# Reading a minibinder interface on a pyrroline-5-carboxylate reductase domain

Let's begin with a phenylalanine. It sits in a loop of the target, and side chains from several binder helices gather around it. The target is a pyrroline-5-carboxylate reductase catalytic N-terminal domain-containing protein from Actinomycetes, and our sequence may be just one domain of it.

Here is the target: MEILIVGAGNMARGIGLRLVRGGHRVRIAAREPDKAADLAAELGDSAAGEPLDSAAGAPVIVLATPYEGGKEVARLWSDQLAGKTVIDICNPVDFDTFDGLVTPPGKSAAEEIAEAAPDALVVKAFNTTFASRLANTGTLDVFVAGEDADAKKTVVGLCVDAELRPIDVGGLAHARALEAFQLLHMKVQDQIHGGWSTAITFAP

And here is our starting minibinder, 78 residues long: SEELRRILEGMTLEELIEAARRSGASEEEIEQALRHAMAALATGEAEQPMAPGEDRDDLEAVYRAFLRRLIFRVLARQ

In silico complex, binder last:
């Protein structure tokens, strides 16, 4: 399957590595074309760099940008995202206080993206995984929230192909809980000696 | 100010830590800024303004960006 990743940072790298290992073709688009090309070269023959303005051809779009970047792309590309599966991976943390989220009360970043691109099939996924764990081999739990059943099924399939364990948590409103819980996961790293390499899972 | 921003962008990590102390930041605040920088890098959320030539995927560069922001916050509260 063809996937476009918007962004060329550590999360784009981690997700890109997983998708290529899962047998998918990956296109990278970023504001800095040289960074997109460098990441695509690192990912290998199954990846290519693209100009930021050429996103229309892929059935699945991963917004691997920081919170404000993802909203901007959704707004600017609203028409091009119509009918596509759009994966929001961001964590809208207030890094000045590290004690809250910057989203409007009662909303998630995923819901803001869905409002900016109302015909996109928005799915929240990967926000609870650290980039370092995605970049390695090994199974991680990936929580998946979204309204469209076929878009979620697509993301679930991508996770299975990438040796991840997808957990469908229901509608897109549950992205609020995923974003809030990842804030807590990040806040406790020092206390639990987690080294930014822990994963959220349920112990039996 | 713009002049202060340019001065801080020219500083090394060690110089920025000391500048934060002189500006009135506590040791705890400095440690928290560095932890927040690590968190932002670990999740791909580093949106802090970067100086020319700084790579947002480089930990030391992200540390410098977060310390510059801390200094502005500390000075603004006085």
């Amino acid at each position: 399957m063809e996937i476009l990743i918007v962004g060329a940072g550590n999360m784009a790298r981690g997700i890109g590595l997983r998708l290529v290992r899962g047998g998918h073709r990956v296109r990278i688009a970023a504001r800095e074309p040289d960074k997109a090309a460098d990441l695509a070269a690192e990912l290998g023959d199954s990846a290519a760099g693209e100009p930021l303005d050429s996103a229309a051809g892929a059935p699945v779009i991963v917004l691997a940008t920081p919170y404000e970047g993802g909203k901007e792309v959704a707004r600017l590309w609203s028409d091009q995202l119509a009918g596509k599966t759009v994966i929001d991976i961001c964590n809208p943390v207030d890094f000045d206080t590290f004690d809250g989220l910057v989203t409007p009360p009662g909303k998630s970043a995923a819901e803001e993206i869905a409002e900016a691109a109302p015909d996109a099939l928005v799915v929240k996924a990967f926000n609870t995984t650290f980039a370092s764990r995605l970049a390695n081999t090994g199974t991680l739990d990936v929580f998946v929230a979204g309204e469209d059943a076929d878009a979620k099924k697509t993301v679930v399939g991508l996770c299975v192909d990438a040796e991840l364990r997808p957990i469908d948590v229901g509608g897109l409103a549950h992205a609020r809980a995923l974003e809030a819980f990842q804030l807590l996961h990040m806040k406790v790293q020092d206390q639990i000696h987690g080294g930014w390499s822990t994963a959220i899972t349920f112990a039996p | 100010s713009e002049e202060l921003r340019r001065i801080l962008e020219g500083m090394t990590l060690e110089e920025l830590i000391e500048a934060a102390r002189r500006s009135g930041a506590s040791e705890e605040e400095i440690e928290q800024a560095l932890r927040h920088a690590m968190a932002a890098l670990a999740t791909g959320e580093a949106e802090q303004p970067m100086a020319p030539g700084e790579d947002r995927d480089d930990l030391e560069a992200v540390y410098r960006a977060f310390l510059r922001r801390l200094i502005f916050r500390v000075l603004a509260r006085q």

That phenylalanine is the target's F95. The binder's third helix lies across it and the target's F98, F130, M186 and W196. The fourth helix meets the target's backbone at Y67 and N91, while the fifth brings arginines to the target's D96.

Every structure and outcome here reflects how a prediction model sees the interface, and none comes from an experiment. Each variant is made from the running best and compared with it.

## 1. H36R

We start in helix 3, where H36R is predicted to be deleterious. The histidine hydrogen-bonds to the backbone of the target's F95 and rests against its F98. With arginine, the binder cannot be placed reliably, so we can only infer that a long, flexible side chain is a poor substitute for the compact ring.

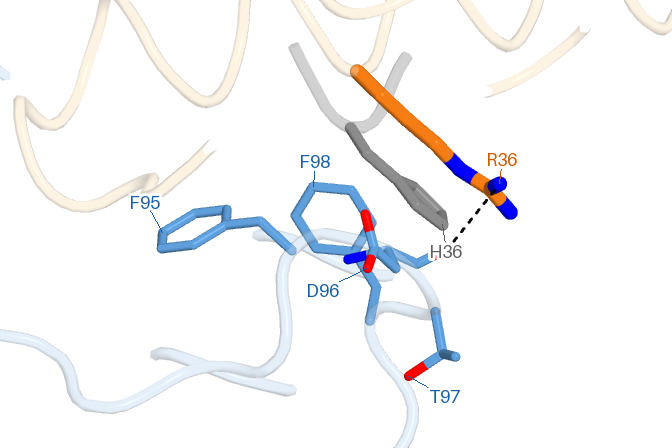
H36R beside the target's F95, D96, T97 and F98, with the old side chain in gray, the new one in orange and target residues in blue. Dashes in these pictures mark polar contacts in a single prediction; some don't hold up in repeat predictions, and the text doesn't count them.

## 2. T43F

At the end of the same helix, T43F also gives a predicted loss. The threonine nestles against the target's F130 and M186. Such greasy neighbours might seem to invite phenylalanine, but the variant has no dependable pose. The ring probably needs more room than there is.

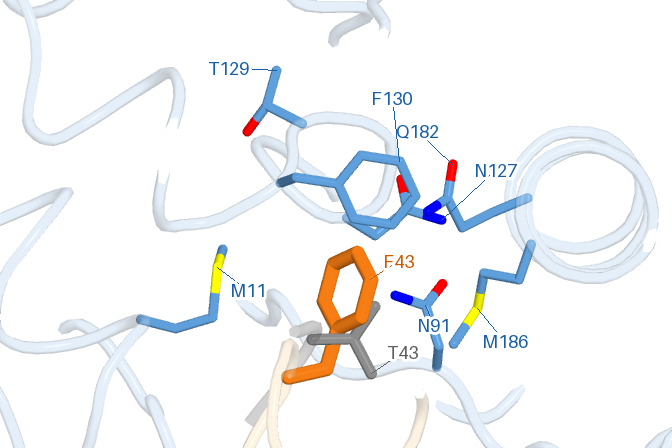
T43F among target residues including F130, Q182 and M186.

## 3. A39G

Now we remove a methyl group from helix 3 with A39G, and computed binding goes up. Alanine presses on the target's F98 and W196, whereas glycine only grazes these and the target's F95 and M186. Glycine usually costs a helix some stability, so the likely compensation is a more comfortable fit against these bulky side chains. This becomes the running best.

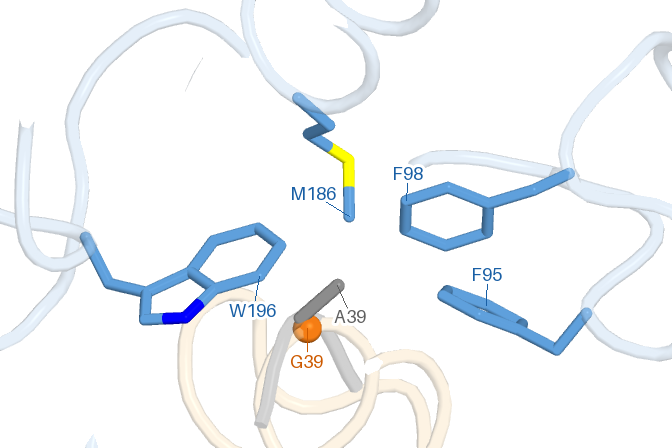
A39G facing the target's F95, F98, M186 and W196.

## 4. E45I

Computed binding goes down with E45I, in helix 4. The glutamate hydrogen-bonds to the target's backbone at Y67 and N91 while lying against P66, C90, N91 and F95. Isoleucine keeps only the contact with the target's C90 and N91. A hydrocarbon side chain cannot make those hydrogen bonds, which plausibly explains the result.

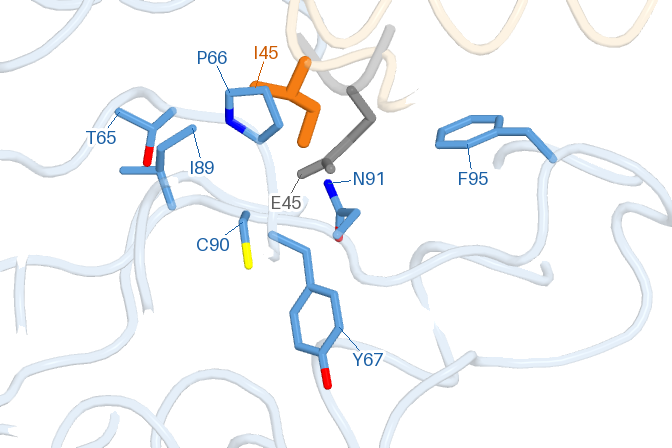
E45I with the target's P66, Y67, C90, N91 and F95.

## 5. G44R

G44R, in the turn between helices 3 and 4, brings a large predicted loss. The glycine just brushes the target's M11, T65 and P66, and with arginine the binder's placement becomes uncertain. Space may be tight here, or the turn may need a backbone shape that glycine adopts most easily.

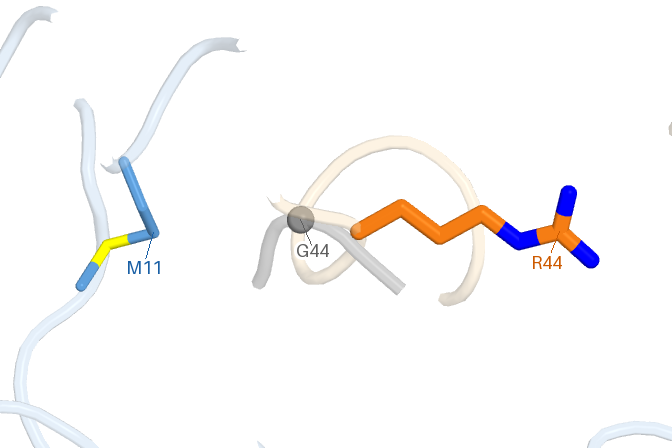
G44R next to the target's M11.

## 6. R35F

Back in helix 3, R35F is predicted to be beneficial. The arginine forms a salt bridge with the target's D190. Phenylalanine gives that up, still touches D190, and reaches the target's F98, Q189 and W196. Covering an aromatic patch appears to be worth more than a charge pair that must compete with water. We carry R35F forward with A39G.

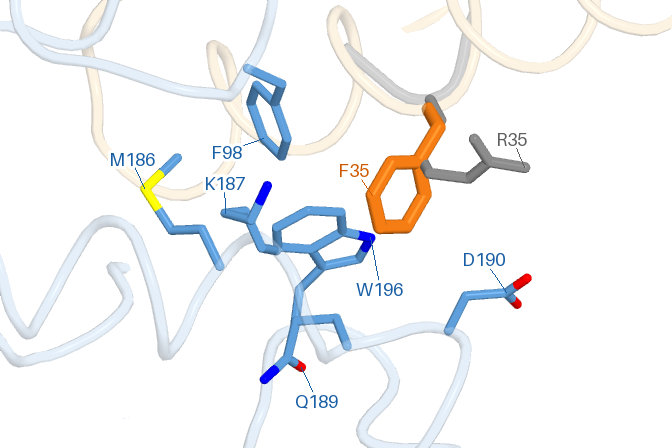
R35F amid the target's F98, Q189, D190 and W196.

## 7. P49F

In helix 4, P49F produces a large predicted gain. Proline has no lasting contact with the target, while phenylalanine lies against the target's F95.

Notice that other contacts shift too. The binder's H36 now leans on F95 and hydrogen-bonds to the backbone of the target's D96, and the backbone of the binder's L41 bonds to the target's N10. Meanwhile, the binder's E45 loses touch with the target's C90, and the binder's E47 with the target's P66 and Y67. Both adding the ring and relieving a helix of proline could contribute. P49F joins the running best.

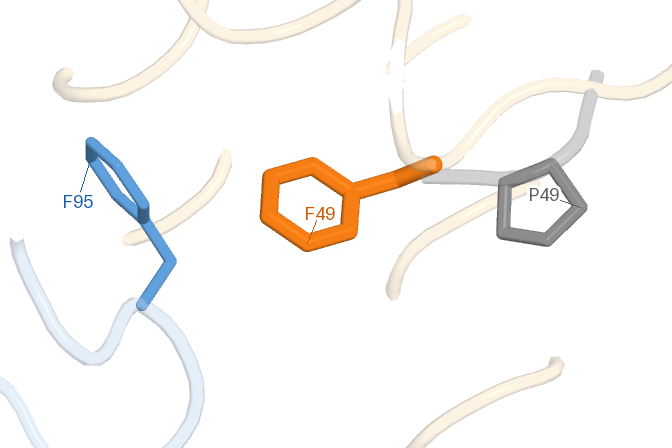
P49F beside the target's F95, with the old binder laid onto the new pose.

## 8. G44Y

We return to the turn with G44Y, and computed binding falls. Where glycine skims the surface, tyrosine settles against the target's G9, N10, M11, T65 and P66. The binder's E47 replaces its Q48 against that proline, and its D55 gains a salt bridge to the target's K35.

So added contact need not help. Arginine and tyrosine are chemically very different, and their shared predicted loss suggests that glycine's size or backbone freedom matters. We keep the glycine.

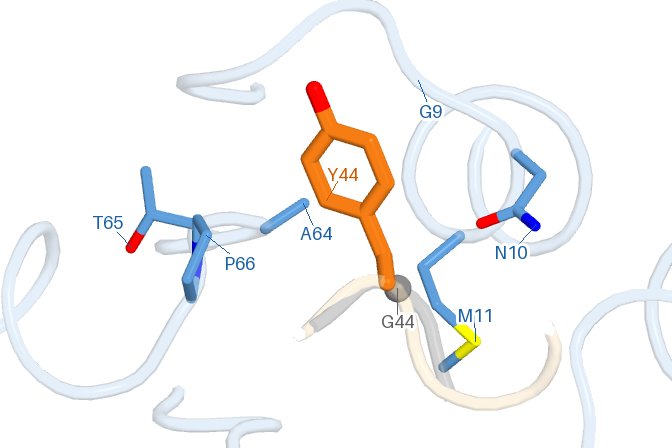
G44Y with the target's G9, N10, M11, T65 and P66.

## 9. L41A

Trimming a helix 3 side chain with L41A is predicted to be neutral. Either residue hydrogen-bonds to the target's N10 through its own backbone, which is presumably why the leucine is dispensable. Elsewhere, the binder's D55 pairs with the target's K35, and the binder's D57 loses its bond to the N10 backbone. The running best retains leucine.

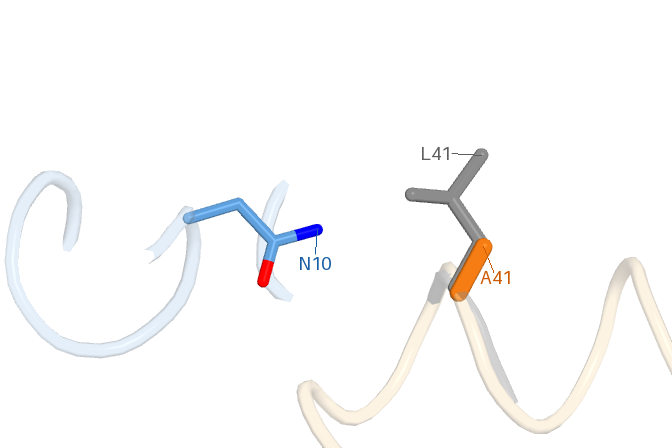
L41A near the target's N10.

## 10. R56L

R56L, in the loop after helix 4, leaves computed binding about the same. Arginine hydrogen-bonds to the backbone of the target's A8 and pairs with its E32, while leucine scarcely reaches the target's K35. However, a close approach between like charges, the binder's E47 and the target's E32, also disappears. The effects may cancel, or this loop may simply contribute little. Arginine stays.

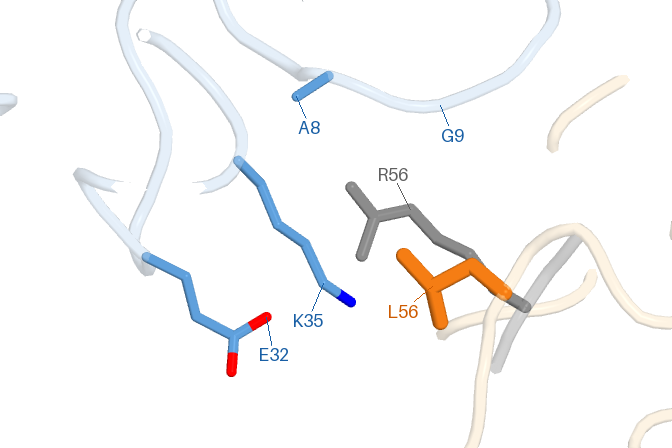
R56L alongside the target's A8, G9, E32 and K35.

## 11. E47D

Shortening an acid in helix 4 with E47D makes no appreciable predicted difference. Both side chains form a salt bridge with the target's R31. Aspartate also avoids the nearby negative charge of the target's E32, apparently to little effect. We continue with glutamate.

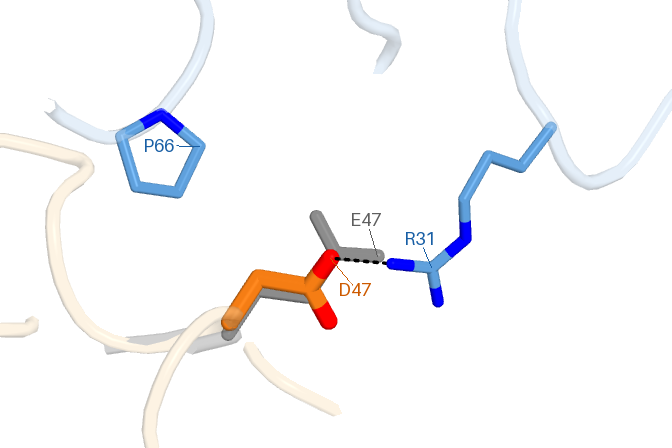
E47D with the target's R31 and P66.

## 12. F49V

The next helix 4 mutation, F49V, is predicted to be deleterious. Valine loses the target's F95 and finds no other consistent partner. The binder's H36 also loses its packing against the target's F95 and T97, and its bond to the D96 backbone. Because valine, like phenylalanine, is free of proline's backbone constraint, we can infer that the large ring itself contributes. It remains in place.

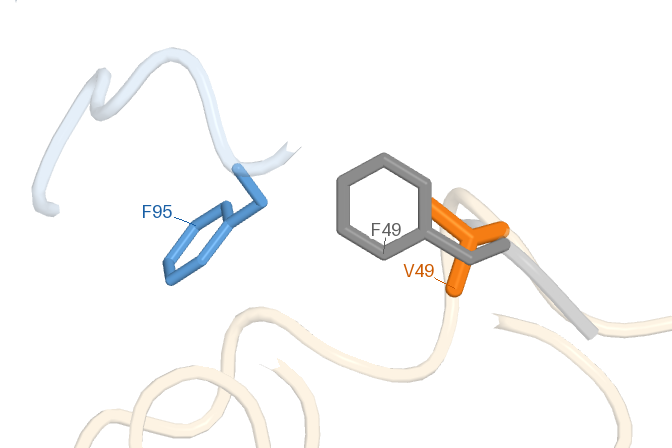
F49V beside the target's F95.

## 13. Q48K

One position earlier, Q48K lowers computed binding. Glutamine rests on the target's P66, whereas lysine turns to the target's E68 and forms a salt bridge. The binder's D57 gains contact with the target's N10, but the binder's H36 loses its bond to the backbone of the target's D96. The new charge pair seems not to repay what is given up, and we keep glutamine.

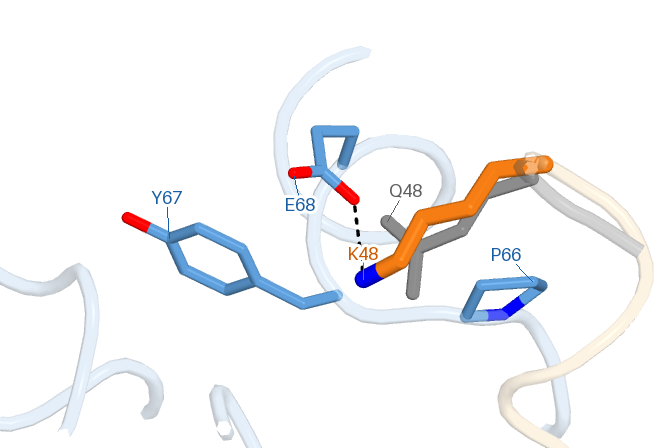
Q48K near the target's P66, Y67 and E68.

## 14. G39A

Restoring the methyl group in helix 3 with G39A gives a predicted loss. Alanine bears on the target's F95, F98 and W196, which glycine only lightly touches, and the binder's H36 gains contact with the target's D96. The contacts alone don't explain the result. Still, glycine is now preferred in two backgrounds, which fits the idea that even a methyl crowds this spot.

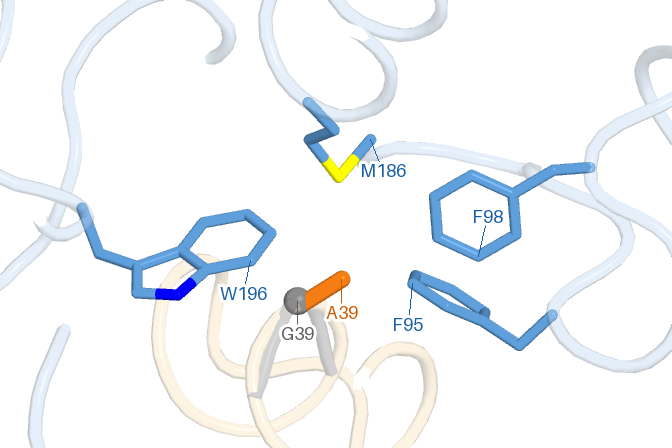
G39A facing the target's F95, F98, M186 and W196.

## 15. E45R

Reversing a charge in helix 4 with E45R sends computed binding sharply down. Glutamate makes its hydrogen bonds to the target's backbone at Y67 and N91, while the arginine variant yields no trustworthy arrangement. Neither arginine nor isoleucine has a side chain suited to accepting hydrogen bonds, and arginine's length and positive charge probably add to the mismatch.

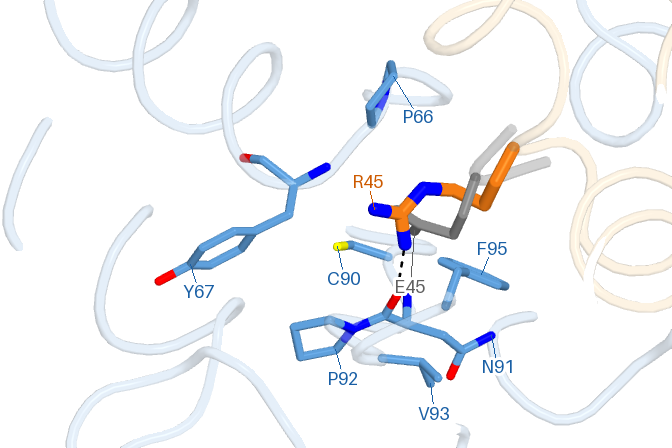
E45R among target residues including P66, Y67, N91 and F95.

## 16. Q48E

Also in helix 4, Q48E comes out neutral in the prediction. Glutamate stays against the target's P66, adds contact with its E68, and hydrogen-bonds to its backbone at E68 and G69. Those bonds may be offset by bringing two acids together. Glutamine and glutamate both keep the proline contact that lysine loses, so that contact may be what counts. The running best is unchanged.

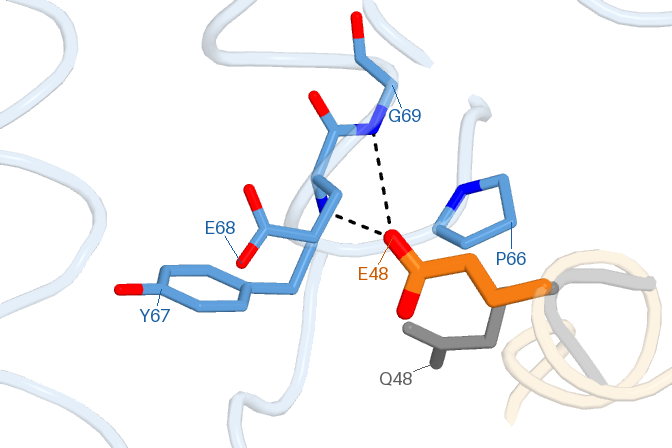
Q48E with the target's P66, Y67, E68 and G69.

## 17. H36E

Putting an acid into helix 3 with H36E is predicted to be deleterious. Histidine fits against the target's F95, T97 and F98 and hydrogen-bonds to its backbone at F95 and D96. Glutamate retains only the F98 contact. With a predicted loss for either charge at this position, the likeliest requirement is histidine's combination of a flat ring and well-placed hydrogen bonding.

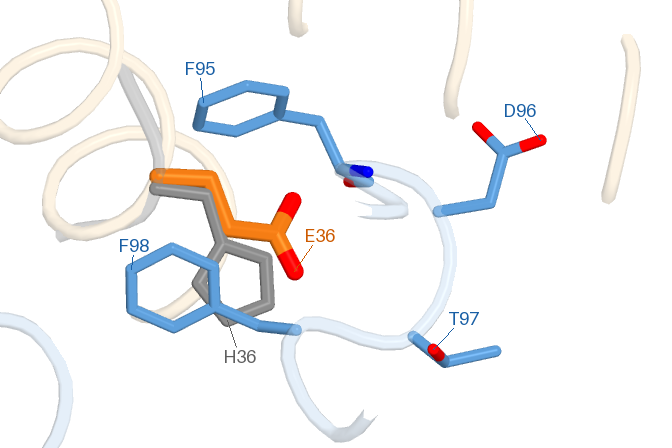
H36E beside the target's F95, D96, T97 and F98.

## What this target wants from a binder

The best design overall is variant 7, which carries R35F, A39G and P49F. It shows a large predicted gain over the start, and its interface is modelled with confidence.

Here is its sequence: SEELRRILEGMTLEELIEAARRSGASEEEIEQALFHAMGALATGEAEQFMAPGEDRDDLEAVYRAFLRRLIFRVLARQ

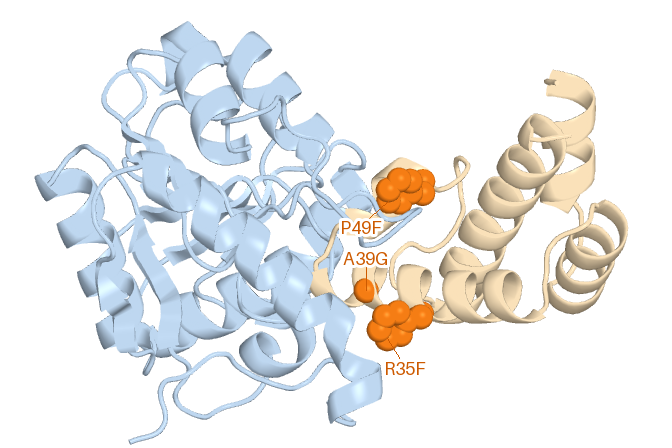
The whole final complex, with the target in pale blue, the binder in pale orange and the side chains changed by R35F, A39G and P49F as orange spheres.

So what should you take away? The predictions favor meeting the target's aromatic residues with rings: the binder's F49 against the target's F95, and the binder's F35 against the target's F98 and W196. They also favor polar side chains that grip the target's backbone, namely histidine at binder position 36 and glutamate at 45. Where the binder passes close to the surface, they prefer small residues, with glycine at 39 and 44 and threonine over phenylalanine at 43.

Binder positions 41, 47 and 56 tolerate the substitutions we have seen, and 48 accepts glutamine or glutamate. The predictions argue against adding bulk at 39, 43 or 44, replacing the hydrogen-bonding side chains at 36 and 45, shrinking the ring at 49, or choosing a salt bridge over hydrophobic contact at 35 or 48.